Nanobody design against a Flavobacteriaceae HMA domain-containing protein

The target is an HMA domain-containing protein from Flavobacteriaceae: MISPFYHNRKRNIRIHILKTNINSKVAINTIKLLFKSHPGIIKWSVDLEDVDKVLRVETNQTLDKNDIIEQVSAKGIYCEELV

The starting nanobody, numbered sequentially along its chain: EVQLQASGGGLVQPGGSLRLSCAASGITFPLNLSSWYRQAPGKQREVVATIDEDGDTVYQDSVEGRFTISRDMAKNTVYLQMNSLKPEDTAVYFCNALTLRGRPGNYWGQGTQVTVSS

Predicted starting complex, target first:
Amino acid sequence: MISPFYHNRKRNIRIHILKTNINSKVAINTIKLLFKSHPGIIKWSVDLEDVDKVLRVETNQTLDKNDIIEQVSAKGIYCEELV
Amino acid sequence: EVQLQASGGGLVQPGGSLRLSCAASGITFPLNLSSWYRQAPGKQREVVATIDEDGDTVYQDSVEGRFTISRDMAKNTVYLQMNSLKPEDTAVYFCNALTLRGRPGNYWGQGTQVTVSS
């Protein structure tokens, strides 16, 4: 049974688009663990075919773009806002 | 004040083993993500292994199958068991811990030298 309160939570999704230098299995898997552990991350993907190695992150309202940049950068991965 | 103390480095012959330890003090809450990094002379610091709060792990390809990251939550200590050591594993090893819930924090330990040489 699907609760009507479940539907309202989907309207608070933020999407963040970031430029990175993700280019290795260890980097991807490190991001996977970082985001798995984070309560505000809903889903994410990396476009390895893109020259900017674009990281797309869907979050709830508790995370802003700078939080994501700071945490990814803390793992030694270049990360900045894609304009 | 939060401190990470890395230890267990040393000089070992190829094929040998070492266990690195990273003890956290000044922390009264679980760490969300713990990692070992290494930096060889003239190279950039690189991630070697990572473990999360659920015990899930990630390894650099060059160490997978030879190195094992683990933790003892009662001691707030993260370990790196290094087996089948090679000269290319020679580096200063650093531990890192990240807190992601509540007050985010990024903590680094002092390095411990590992030298693999005949």

All structures and binding outcomes here are computed by a model, and none is measured.

What happens when the binder's CDR3 loop takes Leu100 to Asn and Arg101 to Ser?

Prediction: The variant ranks lower than the starting design, which remains the incumbent. A hydrophobic side chain and a positive one give way to small polar groups, but neither design is placed reliably on the target, so contacts cannot explain the drop.

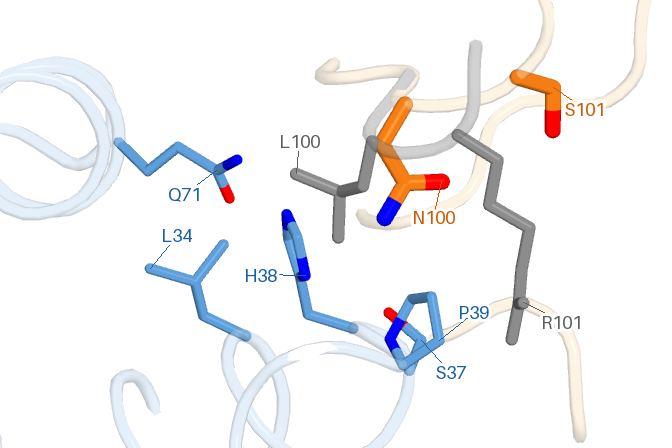
Leu100 to Asn and Arg101 to Ser with target Leu34, His38 and Gln71, showing old side chains in gray, new ones in orange and target residues in blue. These views use one predicted model apiece and draw its polar contacts as dashes; the text follows the consensus of the predictions, so the two can differ.

How does the binder fare with Arg101 to Lys and Asn106 to Glu, also in CDR3?

Prediction: It underperforms the incumbent in silico, and the pair is dropped. Lysine preserves a positive charge while glutamate adds a negative one. The binding position is still uncertain, and neither replacement can be singled out.

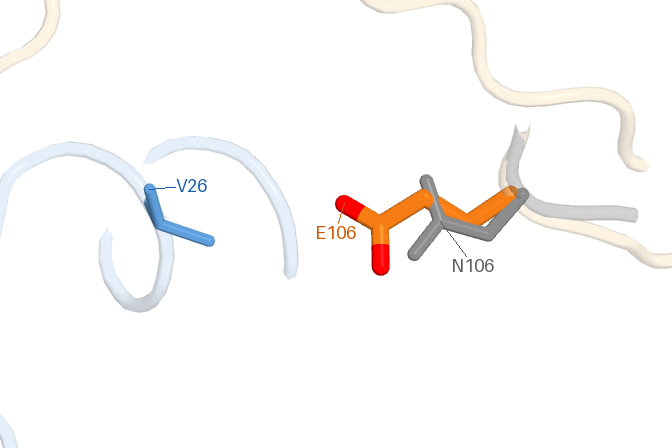
Asn106 to Glu with target Val26, the old binder overlaid on the new pose.

What does Ser35 to Asn do in the binder's CDR1?

Prediction: This step ranks lower and is not kept. A small hydroxyl becomes a larger amide, but with no dependable pose before or after, the cause is unclear.

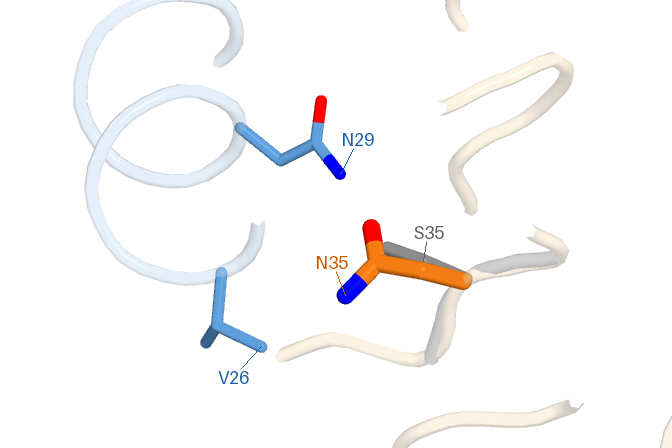
Ser35 to Asn with target Val26 and Asn29, the old binder overlaid on the new pose.

What about Asp54 to Tyr and Asp56 to Gln in the binder's CDR2?

Prediction: The pair ranks lower, so the starting design stays. The loop trades negative charges for an aromatic ring and a neutral amide, and there is still no settled interface to interpret.

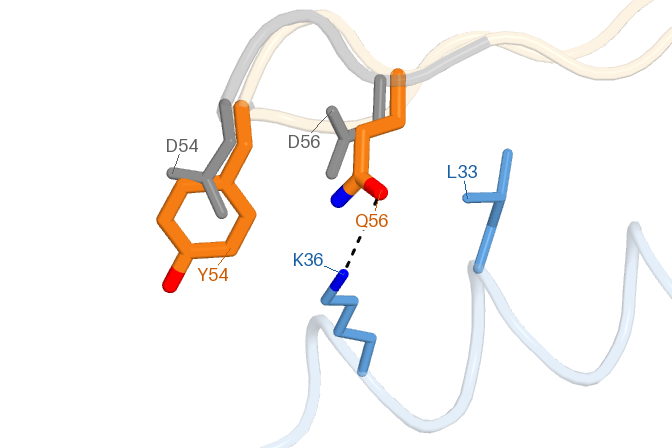
Asp54 to Tyr and Asp56 to Gln with target Leu33 and Lys36.

What follows from Leu100 to Asn and Pro104 to Leu in the binder's CDR3?

Prediction: This design ranks far higher and becomes the incumbent, now with a well-defined pose. Binder Asn100 hydrogen-bonds to target Gln71 and the backbone of target Leu34, while its own backbone bonds to target His38. It also rests against His38 and Gln71, and binder Leu104 lies against Glu70 and Gln71 on a target helix.

An amide can form hydrogen bonds that leucine's side chain cannot, and replacing proline may free the loop while adding packing surface. Asn100 brings no gain alongside Ser101 and Pro104 in the first step, so any benefit seems to depend on its neighbours. Neither replacement is tested alone.

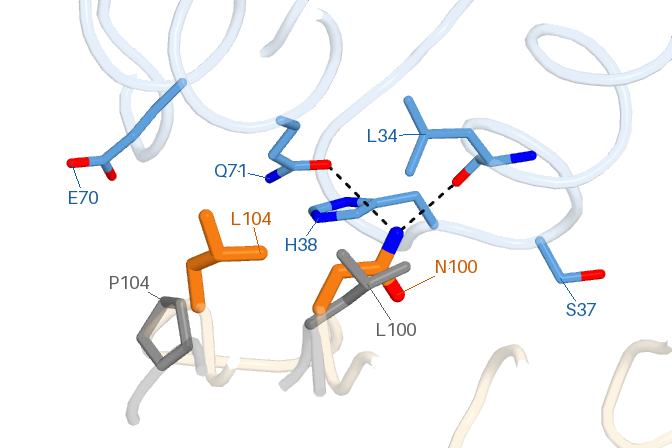
Leu100 to Asn and Pro104 to Leu with target Leu34, His38, Glu70 and Gln71.

How do Leu33 to Ile in CDR1 and Thr57 to Val in CDR2 affect the binder?

Prediction: The variant ranks far lower and is discarded. In the incumbent, binder Leu33 nestles against the target's own Leu33 and Leu34, while binder Thr57 only grazes target Leu33. The variant has no reliable placement. Isoleucine branches closer to the backbone and may fit this hydrophobic patch poorly, though Val57 could also be responsible.

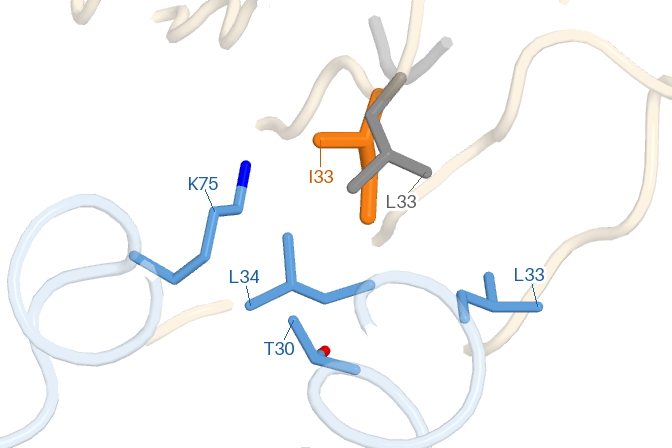
Binder Leu33 to Ile with target Thr30, Leu33, Leu34 and Lys75.

What is the effect of Asp52 to Gln in the binder's CDR2?

Prediction: It underperforms by a wide margin in silico, and Asp52 stays. The aspartate forms a salt bridge with Lys36 in a target loop, whereas glutamine leaves the pose uncertain. The longer, neutral side chain probably cannot stand in for that charge pairing.

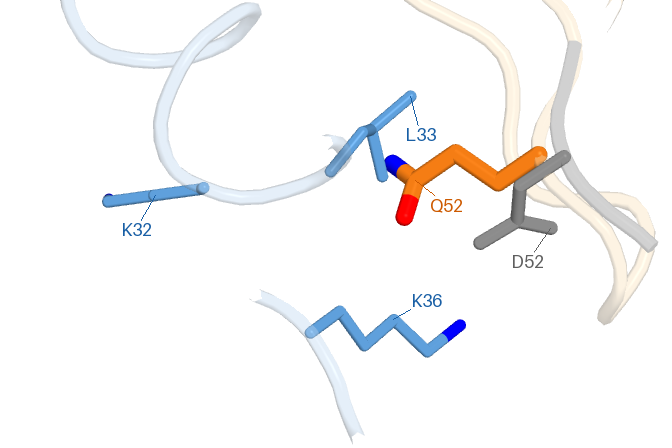
Asp52 to Gln with target Lys32, Leu33 and Lys36, the variant overlaid on the earlier pose.

And Asp54 to Ser, in the same binder loop?

Prediction: The two designs rank about level, so the incumbent stays. The salt bridge from binder Asp54 to target Lys36 dwindles to a faint contact from serine, while binder Asp52 gains packing against target Leu33. This bridge appears dispensable, perhaps because binder Asp52 and Asp56 still supply negative charge.

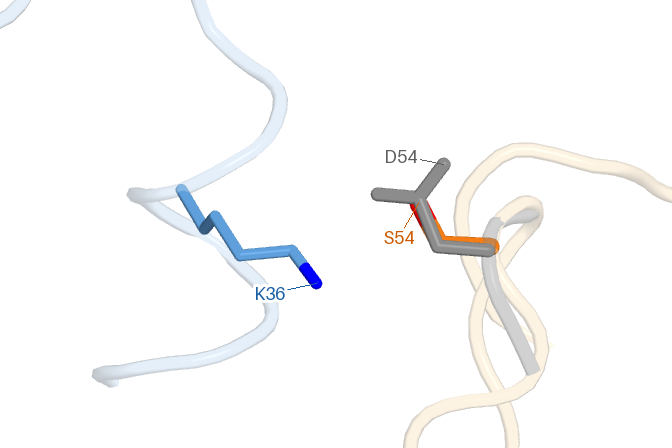
Asp54 to Ser with target Lys36.

What comes of Leu98 to Pro and Leu104 to Gly in the binder's CDR3?

Prediction: The result ranks far lower and is set aside. Binder Leu98 brushes target Leu34, Ala74 and Lys75, and Leu104 sits against target Glu70 and Gln71; after the change, no clear pose emerges. Glycine removes a packing side chain and proline restricts the backbone, so either could unsettle the loop.

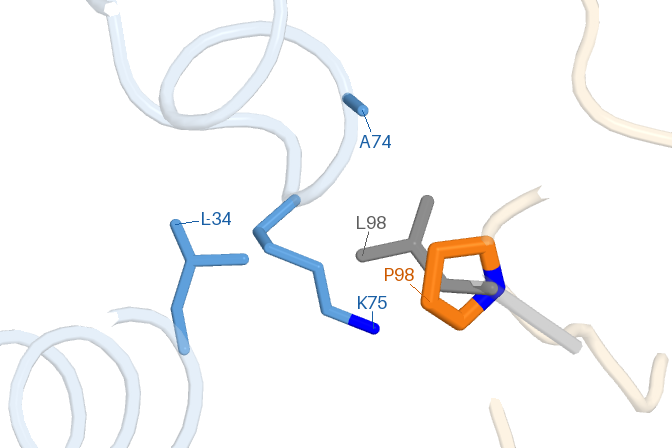
Leu98 to Pro with target Leu34, Ala74 and Lys75, the variant overlaid on the earlier pose.

How does the binder respond to Asp52 to Phe in CDR2?

Prediction: It ranks far lower, leaving the incumbent in place. A bulky, uncharged ring cannot reproduce the salt bridge to target Lys36, and the placement becomes unreliable. Since polar glutamine also fares badly here, the missing charge is a likely common cause, although size may matter too.

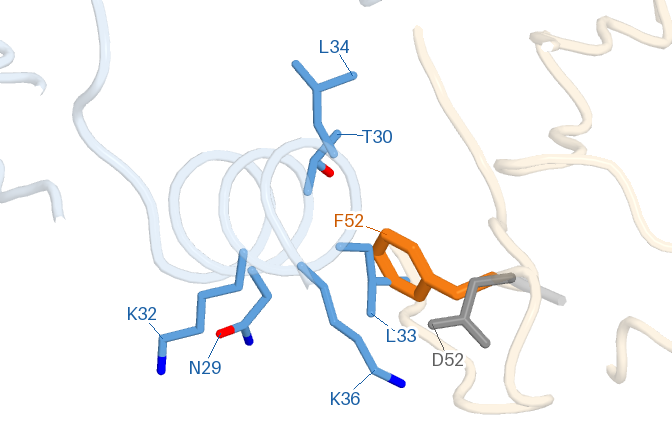
Asp52 to Phe with target Lys32, Leu33 and Lys36, the variant overlaid on the earlier pose.

What if the binder's CDR2 takes Asp52 to Thr and Asp54 to Glu?

Prediction: This pair underperforms heavily in silico and is dropped. Both aspartates pair with target Lys36 in the incumbent, but the variant has no trustworthy pose. Glutamate keeps the charge at a position that tolerates serine, which makes the loss of Asp52 the likelier cause.

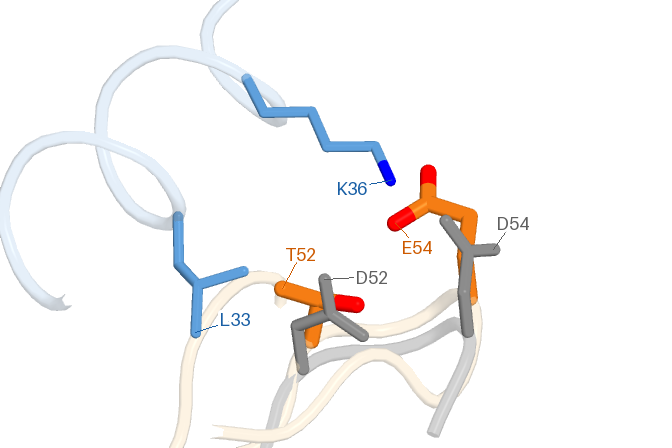
Asp52 to Thr and Asp54 to Glu with target Leu33 and Lys36.

Where does Asn96 to Phe in CDR3 leave the binder?

Prediction: It ranks far lower, so Asn96 is retained. The asparagine hydrogen-bonds to Lys75 on a target helix, and with phenylalanine the pose is unresolved. The ring lacks an oxygen to accept that bond and may also crowd the lysine.

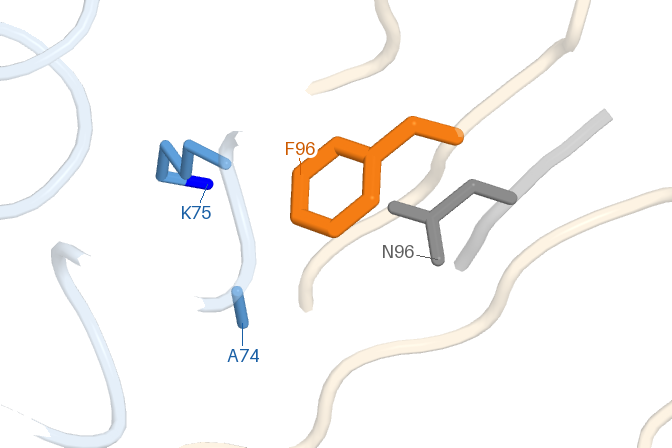
Asn96 to Phe with target Ala74 and Lys75.

What do Asn100 to Val and Leu104 to Pro do in the binder's CDR3?

Prediction: Together they rank far lower and are not kept. Valine's side chain cannot make the asparagine's hydrogen bonds to target Leu34 and Gln71, and proline displaces the leucine lying against target Glu70 and Gln71. The pose is uncertain again, which suggests that this pair of positions matters without separating their roles.

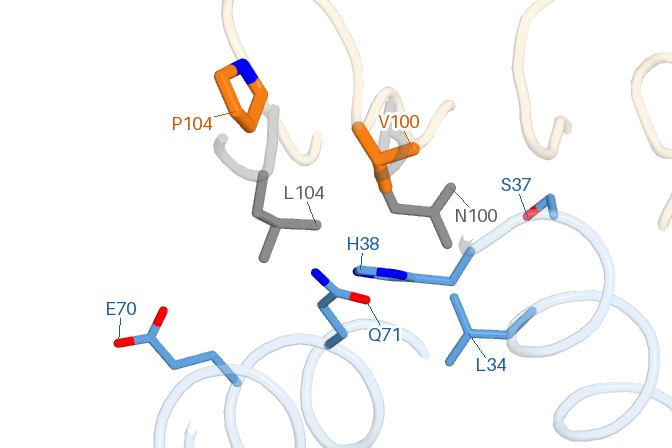
Asn100 to Val and Leu104 to Pro with target Leu34, His38, Glu70 and Gln71.

How does a binder with Tyr59 to Leu in CDR2 and Arg101 to Ile in CDR3 compare?

Prediction: It greatly underperforms in silico, and the incumbent stands. Binder Tyr59 only skims target Val26, as Arg101 does target Ser37 and Pro39, yet the variant loses its defined placement. Such light contacts do not explain so large a drop.

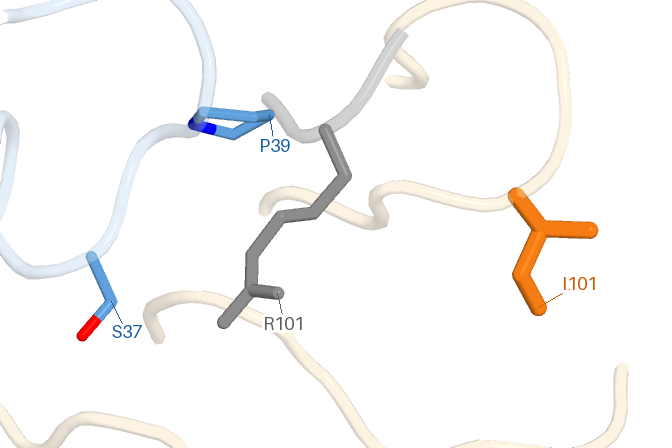
Arg101 to Ile with target Ser37 and Pro39, the variant overlaid on the earlier pose.

What happens with Leu33 to Val in the binder's CDR1 and Asp56 to Arg in its CDR2?

Prediction: This step ranks far lower and is discarded. Valine has less reach than the leucine that meets target Leu33 and Leu34, and arginine puts a positive charge where Asp56 forms a salt bridge with target Lys36. No convincing pose remains, which could reflect poorer packing, repulsion or both.

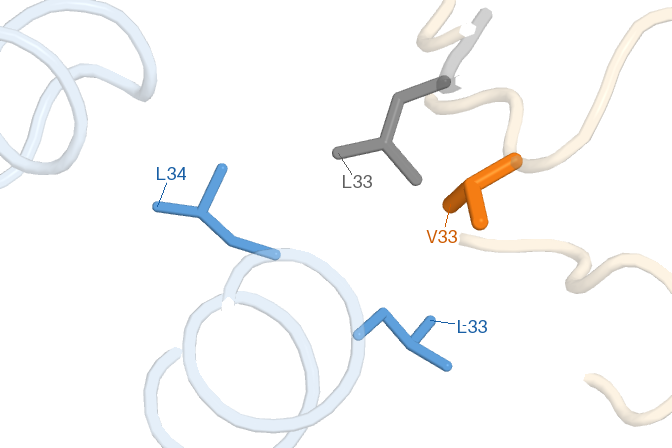
Binder Leu33 to Val with target Leu33 and Leu34.

What about Tyr59 to Trp in the binder's CDR2?

Prediction: The ranking is essentially unchanged, and Tyr59 stays. Either ring makes only glancing contact with target Val26, suggesting a peripheral position with room for a larger aromatic. Binder Asp52 picks up packing against target Leu33, to no evident advantage.

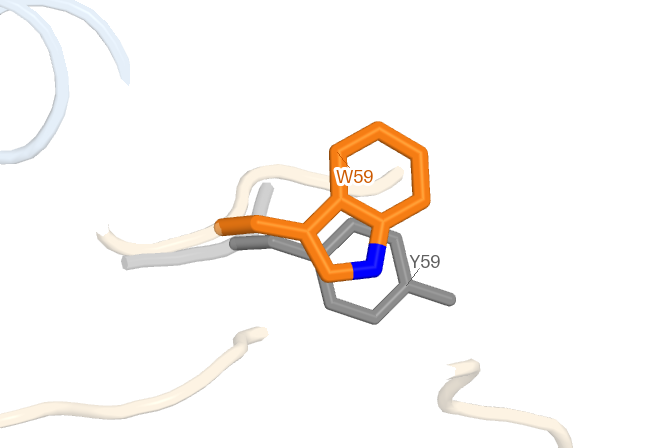
Tyr59 to Trp, with no target residue close enough to draw.

What does Ser34 to Met do in the binder's CDR1?

Prediction: It outperforms the incumbent in silico and is carried forward. Neither residue contacts the target consistently, so the interface offers no direct explanation. The longer, hydrophobic methionine might pack within the nanobody and steady its neighbours Leu33 and Ser35.

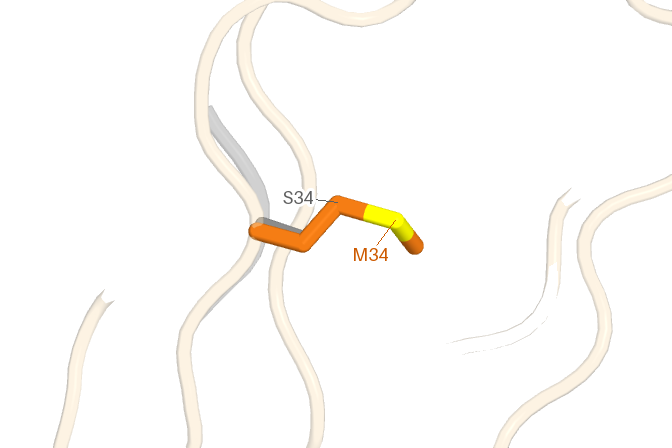
Ser34 to Met, with no target residue near enough to show.

How does the binder fare with Pro30 to Ile in CDR1 and Thr99 to His in CDR3?

Prediction: It ranks higher and becomes the incumbent. Neither position has a lasting target contact before or after, but binder Arg101 now settles against target Pro39. The benefit may come indirectly through loop shape, and cannot be assigned to either replacement alone.

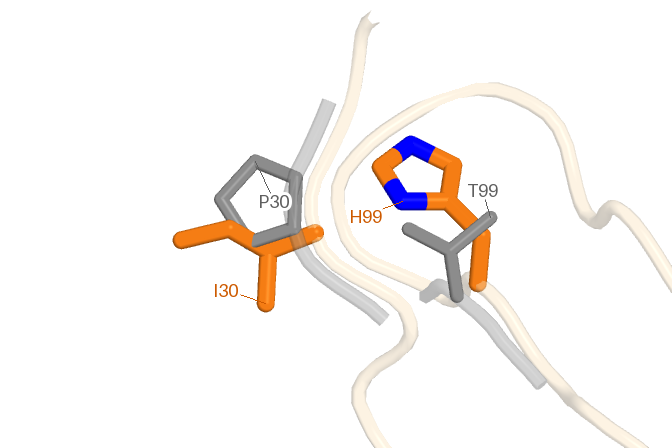
Pro30 to Ile and Thr99 to His, with no target residue close enough to draw.

What follows from Ser35 to Gly in the binder's CDR1 and Asn106 to Arg in its CDR3?

Prediction: The variant ranks far lower, so the incumbent holds. Binder Ser35 hydrogen-bonds to target Lys75 and Asn106 rests on target Ala74, whereas the variant cannot be placed reliably. Glycine removes the hydroxyl, and arginine may bring unwelcome bulk and positive charge near that lysine.

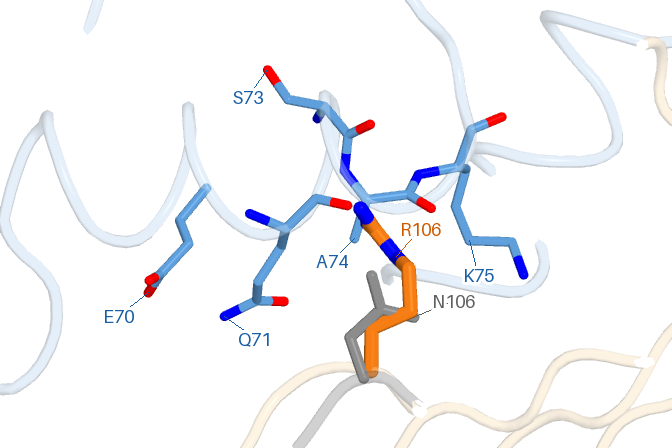
Asn106 to Arg with target Gln71, Ala74 and Lys75, the variant overlaid on the earlier pose.

Which design ranks highest overall?

The final incumbent carries Pro30 to Ile, Ser34 to Met, Thr99 to His, Leu100 to Asn and Pro104 to Leu. It ranks far higher than the start and has a confidently predicted interface.

Its sequence: EVQLQASGGGLVQPGGSLRLSCAASGITFILNLMSWYRQAPGKQREVVATIDEDGDTVYQDSVEGRFTISRDMAKNTVYLQMNSLKPEDTAVYFCNALHNRGRLGNYWGQGTQVTVSS

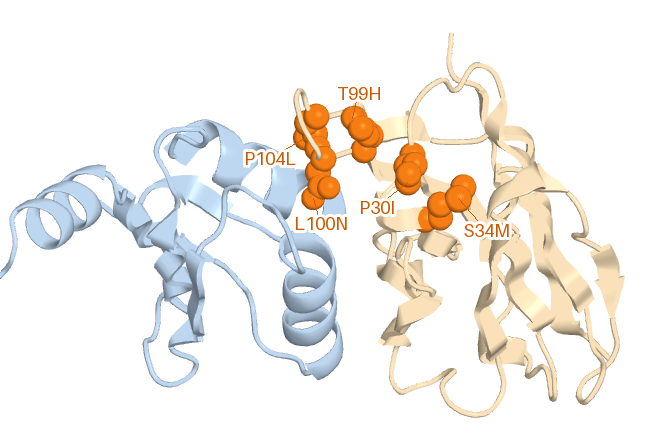
The final complex, with the target in pale blue, the binder in pale orange and side chains that differ from the start as orange spheres.

What does this target want from a binder?

The predictions favor acidic side chains around target Lys36, supplied by binder Asp52, Asp54 and Asp56. The evidence is strongest for Asp52, while position 54 tolerates serine. Target Lys75 is met by compact hydrogen-bonding partners, binder Ser35 and Asn96, with framework Tyr37 bonding to its backbone.

The target helix bearing Leu33 and Leu34 suits close, largely hydrophobic packing from binder Leu33, Thr50 and Val58. In CDR3, the favored combination is an amide at 100, bonding to target Leu34, His38 and Gln71, with leucine at 104 against target Glu70 and Gln71. Binder Arg101 adds a hydrogen bond to the backbone of target Lys36 and leans on Pro39, while binder Asn106 covers target Ala74. Away from direct contact, the predictions favor binder Met34, and Ile30 together with His99.

They disfavor larger, uncharged residues at binder position 52 and a bulky ring at 96. On the weaker evidence of paired replacements, they also argue against beta-branched residues at 33, proline at 98, glycine at 35, glycine or proline at 104, and positive charge at 56 or 106, near the target's lysines.